Designing a minibinder against the NLP1-9 GAF domain-containing protein

The target, from Planctomycetota and possibly one domain of a longer protein, has this sequence: MDSAKMLSTMEGICNQHGWHLGVFYLLEDDRLNCAGQETCIKNPHLRAYQEECKKYKFKKGVGVPGRVWQNQNYEWVNNVQNLDVSEYPRAAPAKTMGIKASLGVPYKQDGNFMGVMEFFNINKVECDSAMVQDIMKKCGG

The starting minibinder has 67 residues: NLFPPEEFSSKLSATLRRMEAKEAAGEPVELTEEERAVLAQAESVRRGAERYAEEQSPEGRRRRARQ

A model of the two together, with the target as the first chain:
């Protein structure tokens, strides 16, 4: 994977669409893993949540990243604090640190699925189909 | 400010897991001194994120422009 291109895409999306934090879950064998090196932190207080994301490895179908992987389509959550731990394994730290809106999208390079980009906002954000279409295109969709 | 981000994250994860286990068992949670400090830092993180986001919002920018 071209990590510099991936990070540039993530930063562009955060800047253009106002996301407070972007992280990347790289597909490694049968898990999605956030190494934390490729991240975009627009709200400096969210470094702590980015560190939490590094502690989670998602199987296919588990959590937002796992469901995005399974379905090969985006998942938008207006407020993750409305989800329980079975739906959102990061529920407790997300609630504690004030994470609300979340968007996961499949990330592809040259038609190959590399992993899942995830974006966060500390405000509730309603799904915007034009924004999602733009983000999906930028992520190789 | 008590713990650096990586250490804070690890301590918060441990604290939240212990609290969840006690809640699931229907048992009271008596927080240790360290756990109280970790949760206080978490509240500071949350409030800081909220203040920063508000200051950077269009509404926050317009409010500052009127001052």

The binder's first helix lies against the target's Arg47, Ala48, Glu51, Glu52 and Lys55, and reaches a patch made of Ala92, Pro93, Thr96 and Met97. Its second helix meets the target's Asn43, Pro44, His45, Met97, Gly98 and Ile122. Each trial alters the incumbent, the best binder so far. However believable, the structures and binding effects here are all computed, not measured.

The first trial puts alanine in place of Val45, which grazes the target's His45 and Ala48, and aspartate in place of Ala53, which rests on Ile122. If you make both substitutions, predicted binding goes up, and the variant becomes the incumbent. Asp53 keeps Ile122, leans on His20 and hydrogen-bonds to His20 and Asn123, though the binder's Glu50 leaves Ile122. The new bonds are a likely reason, but Ala45 may contribute too.

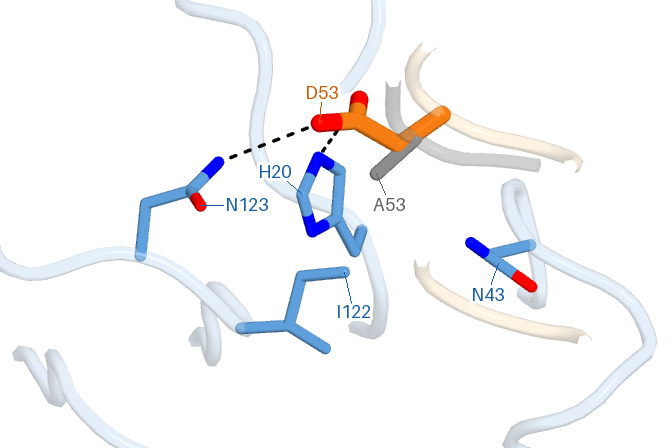
Aspartate for Ala53 beside the target's His20, Asn43, Ile122 and Asn123, with the old side chain gray, the new one orange and the target's residues blue. Each close-up shows one of several predicted models, with close polar atoms joined by dashes; the text follows the consensus of the predictions, so the two can differ.

Next comes aspartate in place of Glu20, which only brushes the target's Ala92. Following this substitution, the modelled complex is about equally stable, and the incumbent stays. The shorter acid makes no lasting contact, so that touch probably matters little.

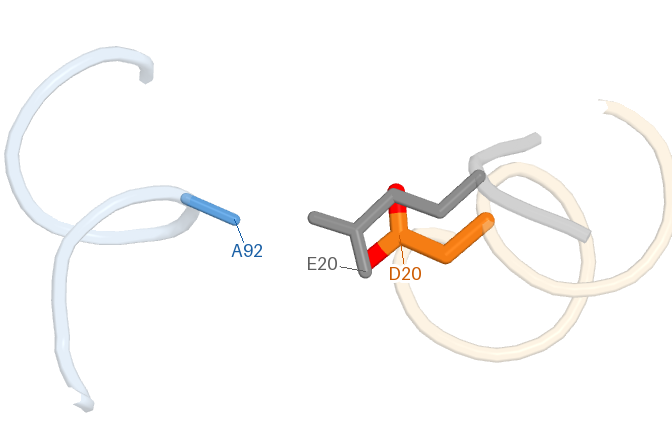
Aspartate for Glu20, with the target's Ala92.

Trial 3 puts methionine in place of Arg46, which lies against the target's Met97 and Gly98. Predicted affinity goes down. Methionine keeps both contacts, suggesting that arginine's charged, hydrogen-bonding tip supplies something that packing cannot.

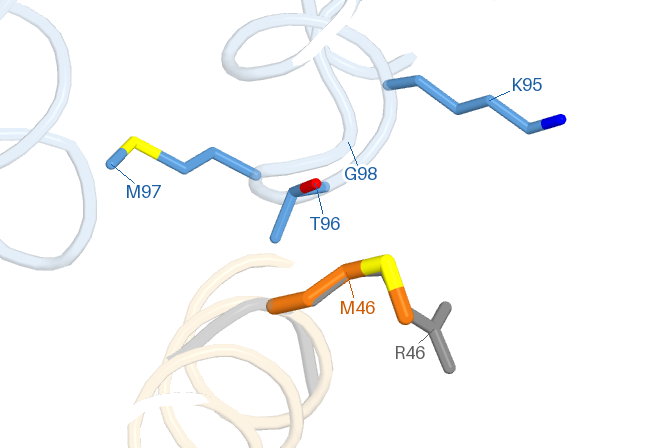
Methionine for Arg46, with the target's Lys95, Thr96, Met97 and Gly98.

Trial 4 puts histidine in place of the same Arg46 and glycine in place of Tyr52, which covers the target's Asn43, Pro44 and His45. The binder is expected to bind much worse, and it has no reliable placement. Losing arginine's reach or tyrosine's broad ring could be responsible, as could glycine's tendency to loosen helices.

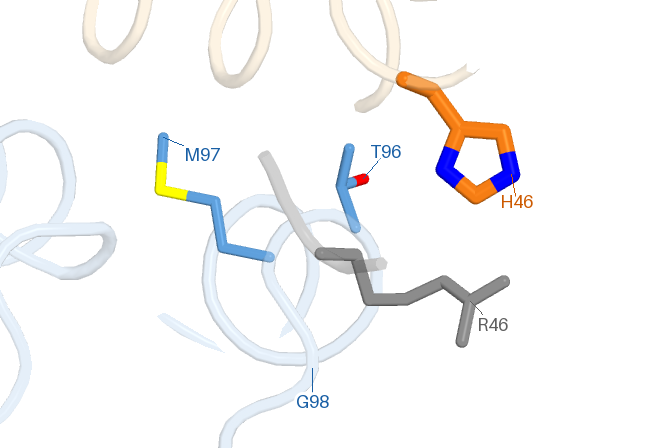
Histidine for Arg46, overlaid on the earlier pose with the target's Thr96, Met97 and Gly98.

Trial 5 puts isoleucine in place of Ala42, which just reaches the target's Thr96. Computationally, this compares very unfavorably with the incumbent. Ile42 settles against Thr96 and Met97, but the binder's Leu12 loses Thr96 and its Ser10 loses a hydrogen bond to Lys55. The extra bulk seems to displace the first helix.

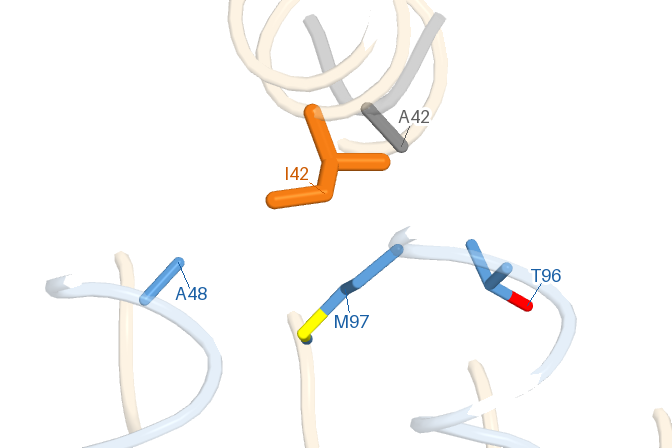
Isoleucine for Ala42, with the target's Ala48, Thr96 and Met97.

Trial 6 puts arginine in place of Ala49, which touches the target's Ile122 and makes a backbone hydrogen bond with Asn43, and histidine in place of Asp53, the partner of His20 and Asn123. With these substitutions, predicted binding falls sharply, and no dependable arrangement emerges. Arginine may not fit so near the target, and histidine may forfeit aspartate's bonds.

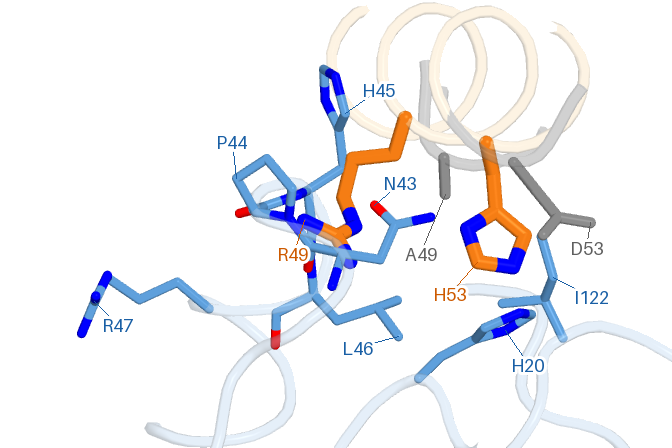
Arginine for Ala49 and histidine for Asp53, overlaid on the earlier pose with the target's His20, Asn43 through Arg47, and Ile122.

Trial 7 puts isoleucine in place of Glu6, whose negative charge sits near the target's likewise negative Glu51. The modelled complex is far less stable, and the binder's position becomes uncertain. Removing the repulsion is evidently not enough, and a branched, oily side chain may suit this charged spot poorly.

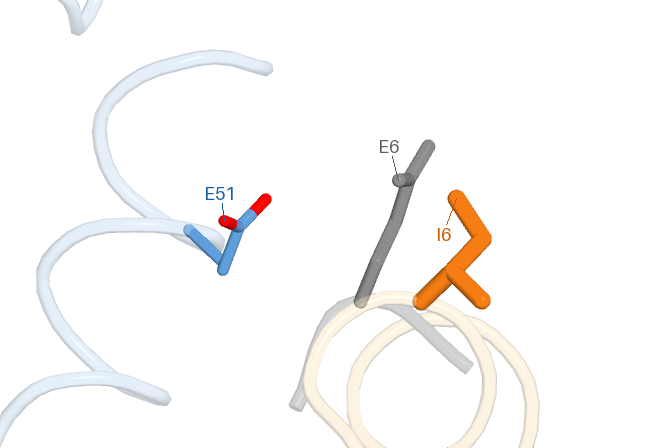
Isoleucine for Glu6, overlaid on the earlier pose with the target's Glu51.

Trial 8 puts phenylalanine in place of Leu16, which sits on the target's Ala92 and Pro93, and serine in place of Asp53, bonded to His20 and Asn123. Predicted affinity drops. Phe16 adds Thr96 and the binder's Arg17 bonds to Tyr56, but Ser53 keeps only Ile122. The binder's Pro5 also leaves Arg47, and its Ser9 loses Glu52's backbone. Either the missing aspartate bonds or a shifted first helix could explain the decline.

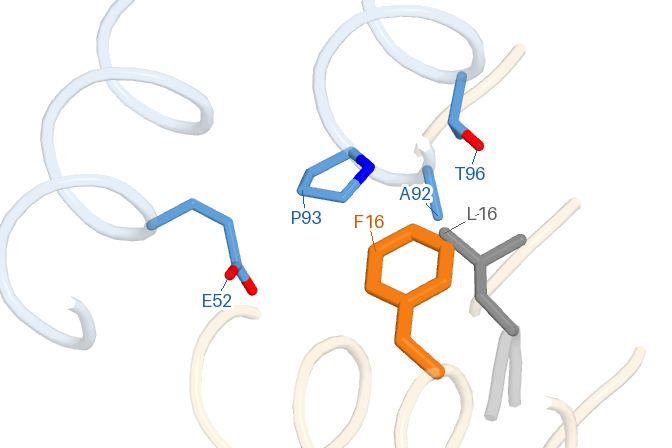
Phenylalanine for Leu16, with the target's Glu52, Ala92, Pro93 and Thr96.

Trial 9 puts valine in place of Ala49, next to the target's Asn43 and Ile122. The expected result is much weaker binding, with no trustworthy fit. Valine adds just two methyl groups, so there is probably almost no spare room where the binder's backbone approaches Asn43.

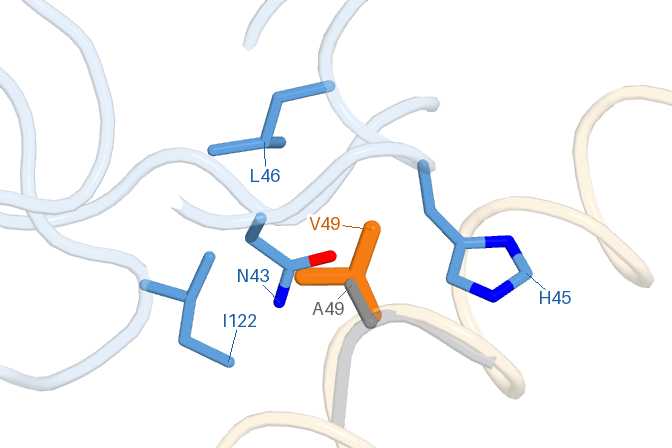
Valine for Ala49, with the target's Asn43, His45, Leu46 and Ile122.

Trial 10 puts tyrosine in place of Phe8, which lies on the target's Ala48, and isoleucine in place of Leu12, which lies on Thr96 and Met97. Computationally, the variant binds less well than the incumbent. Both positions keep their partners, and the binder's Arg46 even gains packing and a hydrogen bond with Thr96, so the contacts do not explain the loss.

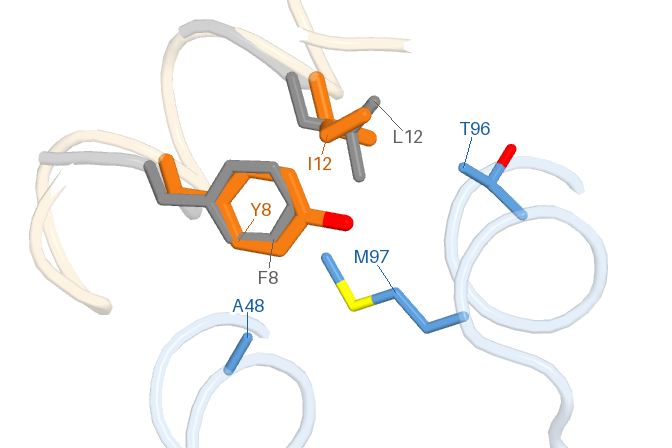
Isoleucine for Leu12 and tyrosine for Phe8, with the target's Ala48, Thr96 and Met97.

Trial 11 puts tyrosine in place of Leu16, over the target's Ala92 and Pro93, and proline in place of Ala42, at the edge of Thr96. Make these together and predicted binding goes down steeply, leaving no clear docking position. Proline could disrupt the second helix, and tyrosine could crowd the first.

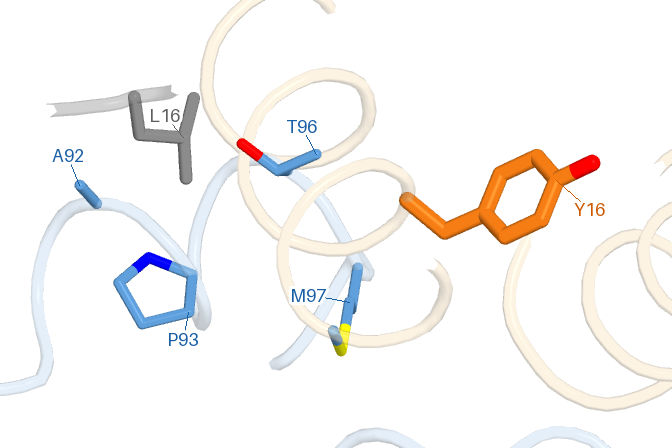
Tyrosine for Leu16, overlaid on the earlier pose with the target's Ala92, Pro93, Thr96 and Met97.

Trial 12 puts aspartate in place of Glu6, near the target's Glu51, and leucine in place of Ala49, against Asn43 and Ile122. The modelled complex is much less stable and cannot be placed reliably. Given the valine result, crowding at position 49 is the natural suspect.

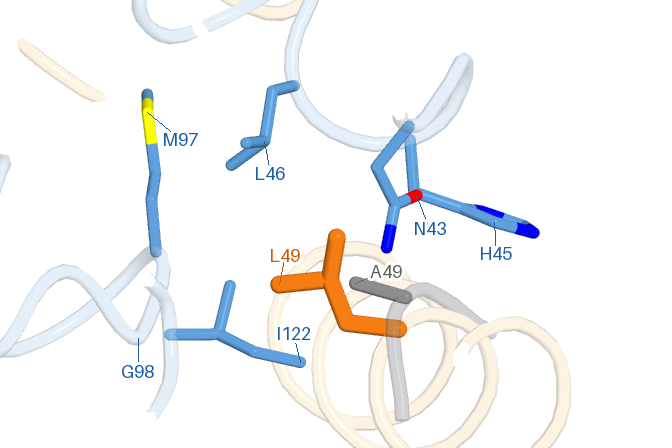
Leucine for Ala49, with the target's Asn43, His45, Leu46, Met97, Gly98 and Ile122.

Trial 13 puts arginine in place of Pro5, which touches the target's Arg47, and again aspartate in place of Glu6, beside Glu51. Predicted affinity stays about the same, so neither is kept. Arg5 meets Arg47 despite their shared charge, while Asp6 withdraws from Glu51. The binder's Ser9 and Ser10 lose hydrogen bonds as its Ser13 and Glu20 gain packing, and these changes may cancel. Asp6 being tolerated here further implicates leucine in the previous trial.

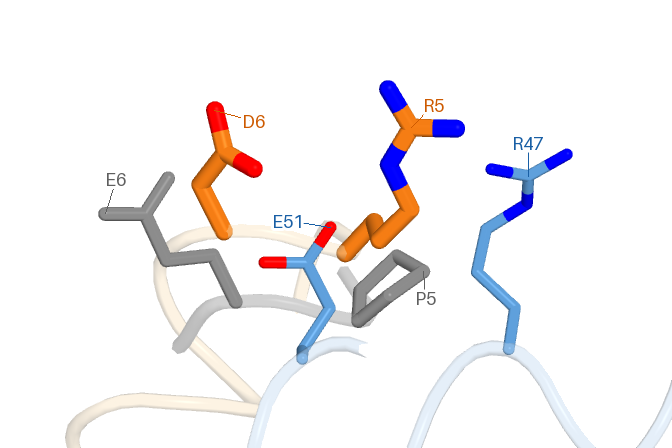
Arginine for Pro5 and aspartate for Glu6, with the target's Arg47 and Glu51.

Trial 14 puts aspartate in place of Ser10, which hydrogen-bonds to the target's Lys55, and isoleucine in place of Leu12, on Thr96 and Met97. This binder is expected to bind better and becomes the incumbent. Asp10 forms a salt bridge with Lys55, and Ile12 keeps leucine's partners. Elsewhere in the binder, Ser13 bonds to Lys55, Arg46 bonds to Thr96's backbone and Glu6 touches Glu51, while Tyr52 leaves His45. The salt bridge is an attractive explanation, but neither substitution is tested alone.

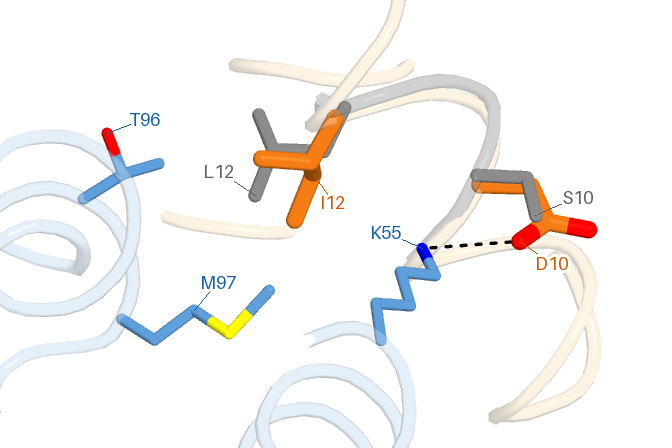
Isoleucine for Leu12 and aspartate for Ser10, with the target's Lys55, Thr96 and Met97.

Trial 15 puts asparagine in place of Ser13, which now hydrogen-bonds to the target's Glu52 and Lys55. Computationally, it binds far worse than the incumbent. Asn13 holds only Glu52, and the binder's Arg46 loses its packing on Thr96. A compact hydroxyl apparently serves both charged partners better than a larger amide.

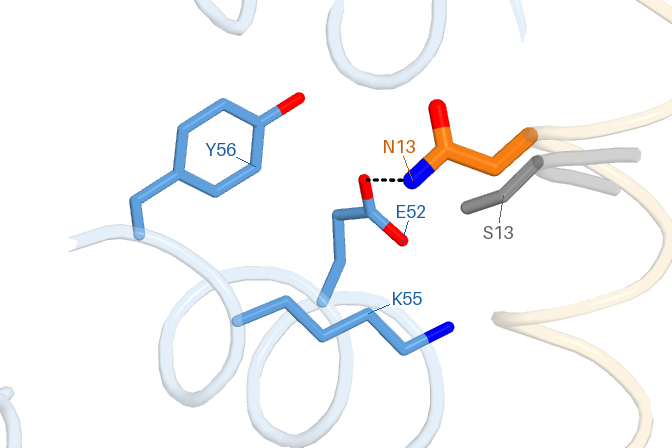
Asparagine for Ser13, with the target's Glu52, Lys55 and Tyr56.

Trial 16 puts lysine in place of Glu6, now pressed against the target's Glu51. With this substitution predicted binding rises, and the variant takes over as incumbent. Lys6 keeps the contact and reverses the charge. No salt bridge appears, but a general attraction to Glu51, which isoleucine could not offer, may account for the gain.

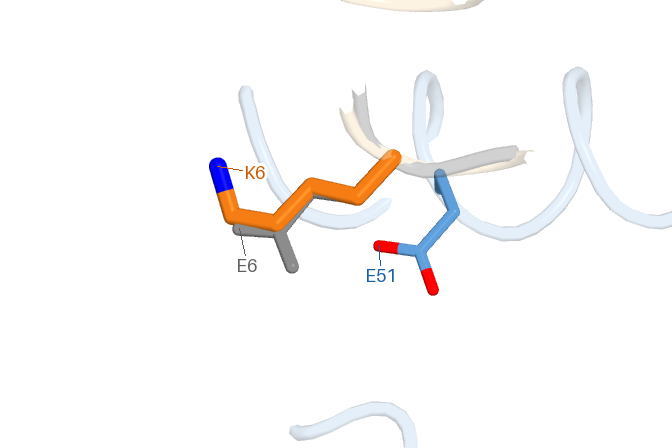
Lysine for Glu6, with the target's Glu51.

Trial 17 puts threonine in place of Pro4, in a loop, and alanine in place of Arg64, in the third helix. Neither original residue has a steady target contact. The modelled complex is about as stable as before, and the incumbent stays. The replacements also remain clear of the target, which probably explains the indifference.

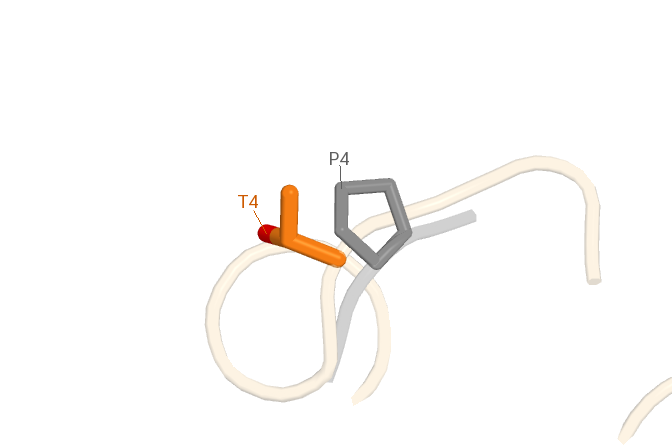
Threonine for Pro4, with no target residue near enough to draw.

Trial 18 puts asparagine in place of Lys6, on the target's Glu51, and arginine in place of Ser9, which touches Glu51 and hydrogen-bonds with Glu52 and Lys55. Predicted affinity plunges, and no convincing complex forms. Arginine may be too large for serine's close network, and asparagine gives up lysine's charge, but their effects cannot be separated.

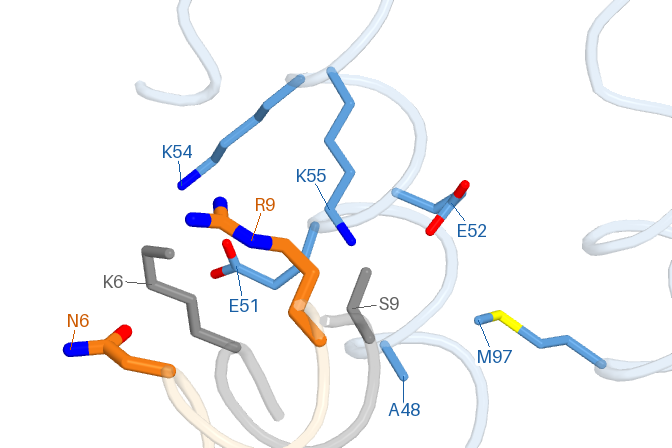
Arginine for Ser9 and asparagine for Lys6, overlaid on the earlier pose with the target's Ala48, Glu51, Glu52, Lys54, Lys55 and Met97.

The best design comes from trial 16 and carries Lys6, Asp10, Ile12, Ala45 and Asp53. It is predicted to bind far better than the start, with a confidently modelled interface.

Its sequence is: NLFPPKEFSDKISATLRRMEAKEAAGEPVELTEEERAVLAQAESARRGAERYDEEQSPEGRRRRARQ

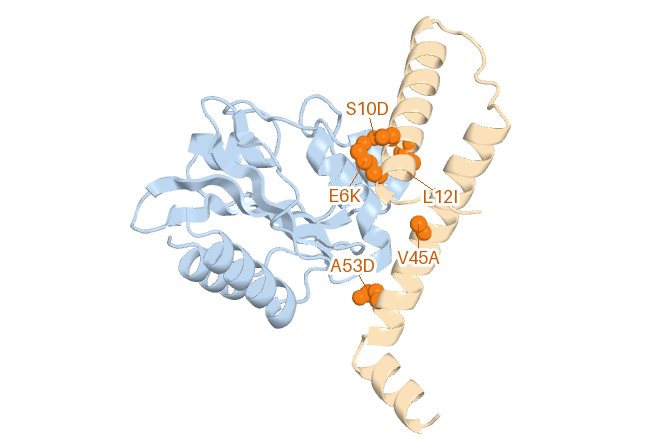
The final complex, with the target pale blue, the binder pale orange and side chains that differ from the start as orange spheres.

On the binder's first helix, the predictions favor matching the target's charges, with lysine at 6 facing Glu51 and aspartate at 10 facing Lys55. Small serines at 9 and 13 bond to Glu52 and Lys55. The nonpolar Phe8, Ile12 and Leu16 cover the target's Ala48 and its patch from Ala92 to Met97, though these positions are varied only alongside others.

On the second helix, the predictions favor arginine at 46 by the target's Thr96 and Met97, tyrosine at 52 over Asn43 and Pro44, and aspartate at 53 for His20 and Asn123, with the last two choices again resting on paired substitutions. Above all, they favor keeping alanine at 42 and 49. Avoid extra bulk at those positions or at the two serines, and avoid a branched, oily residue at 6.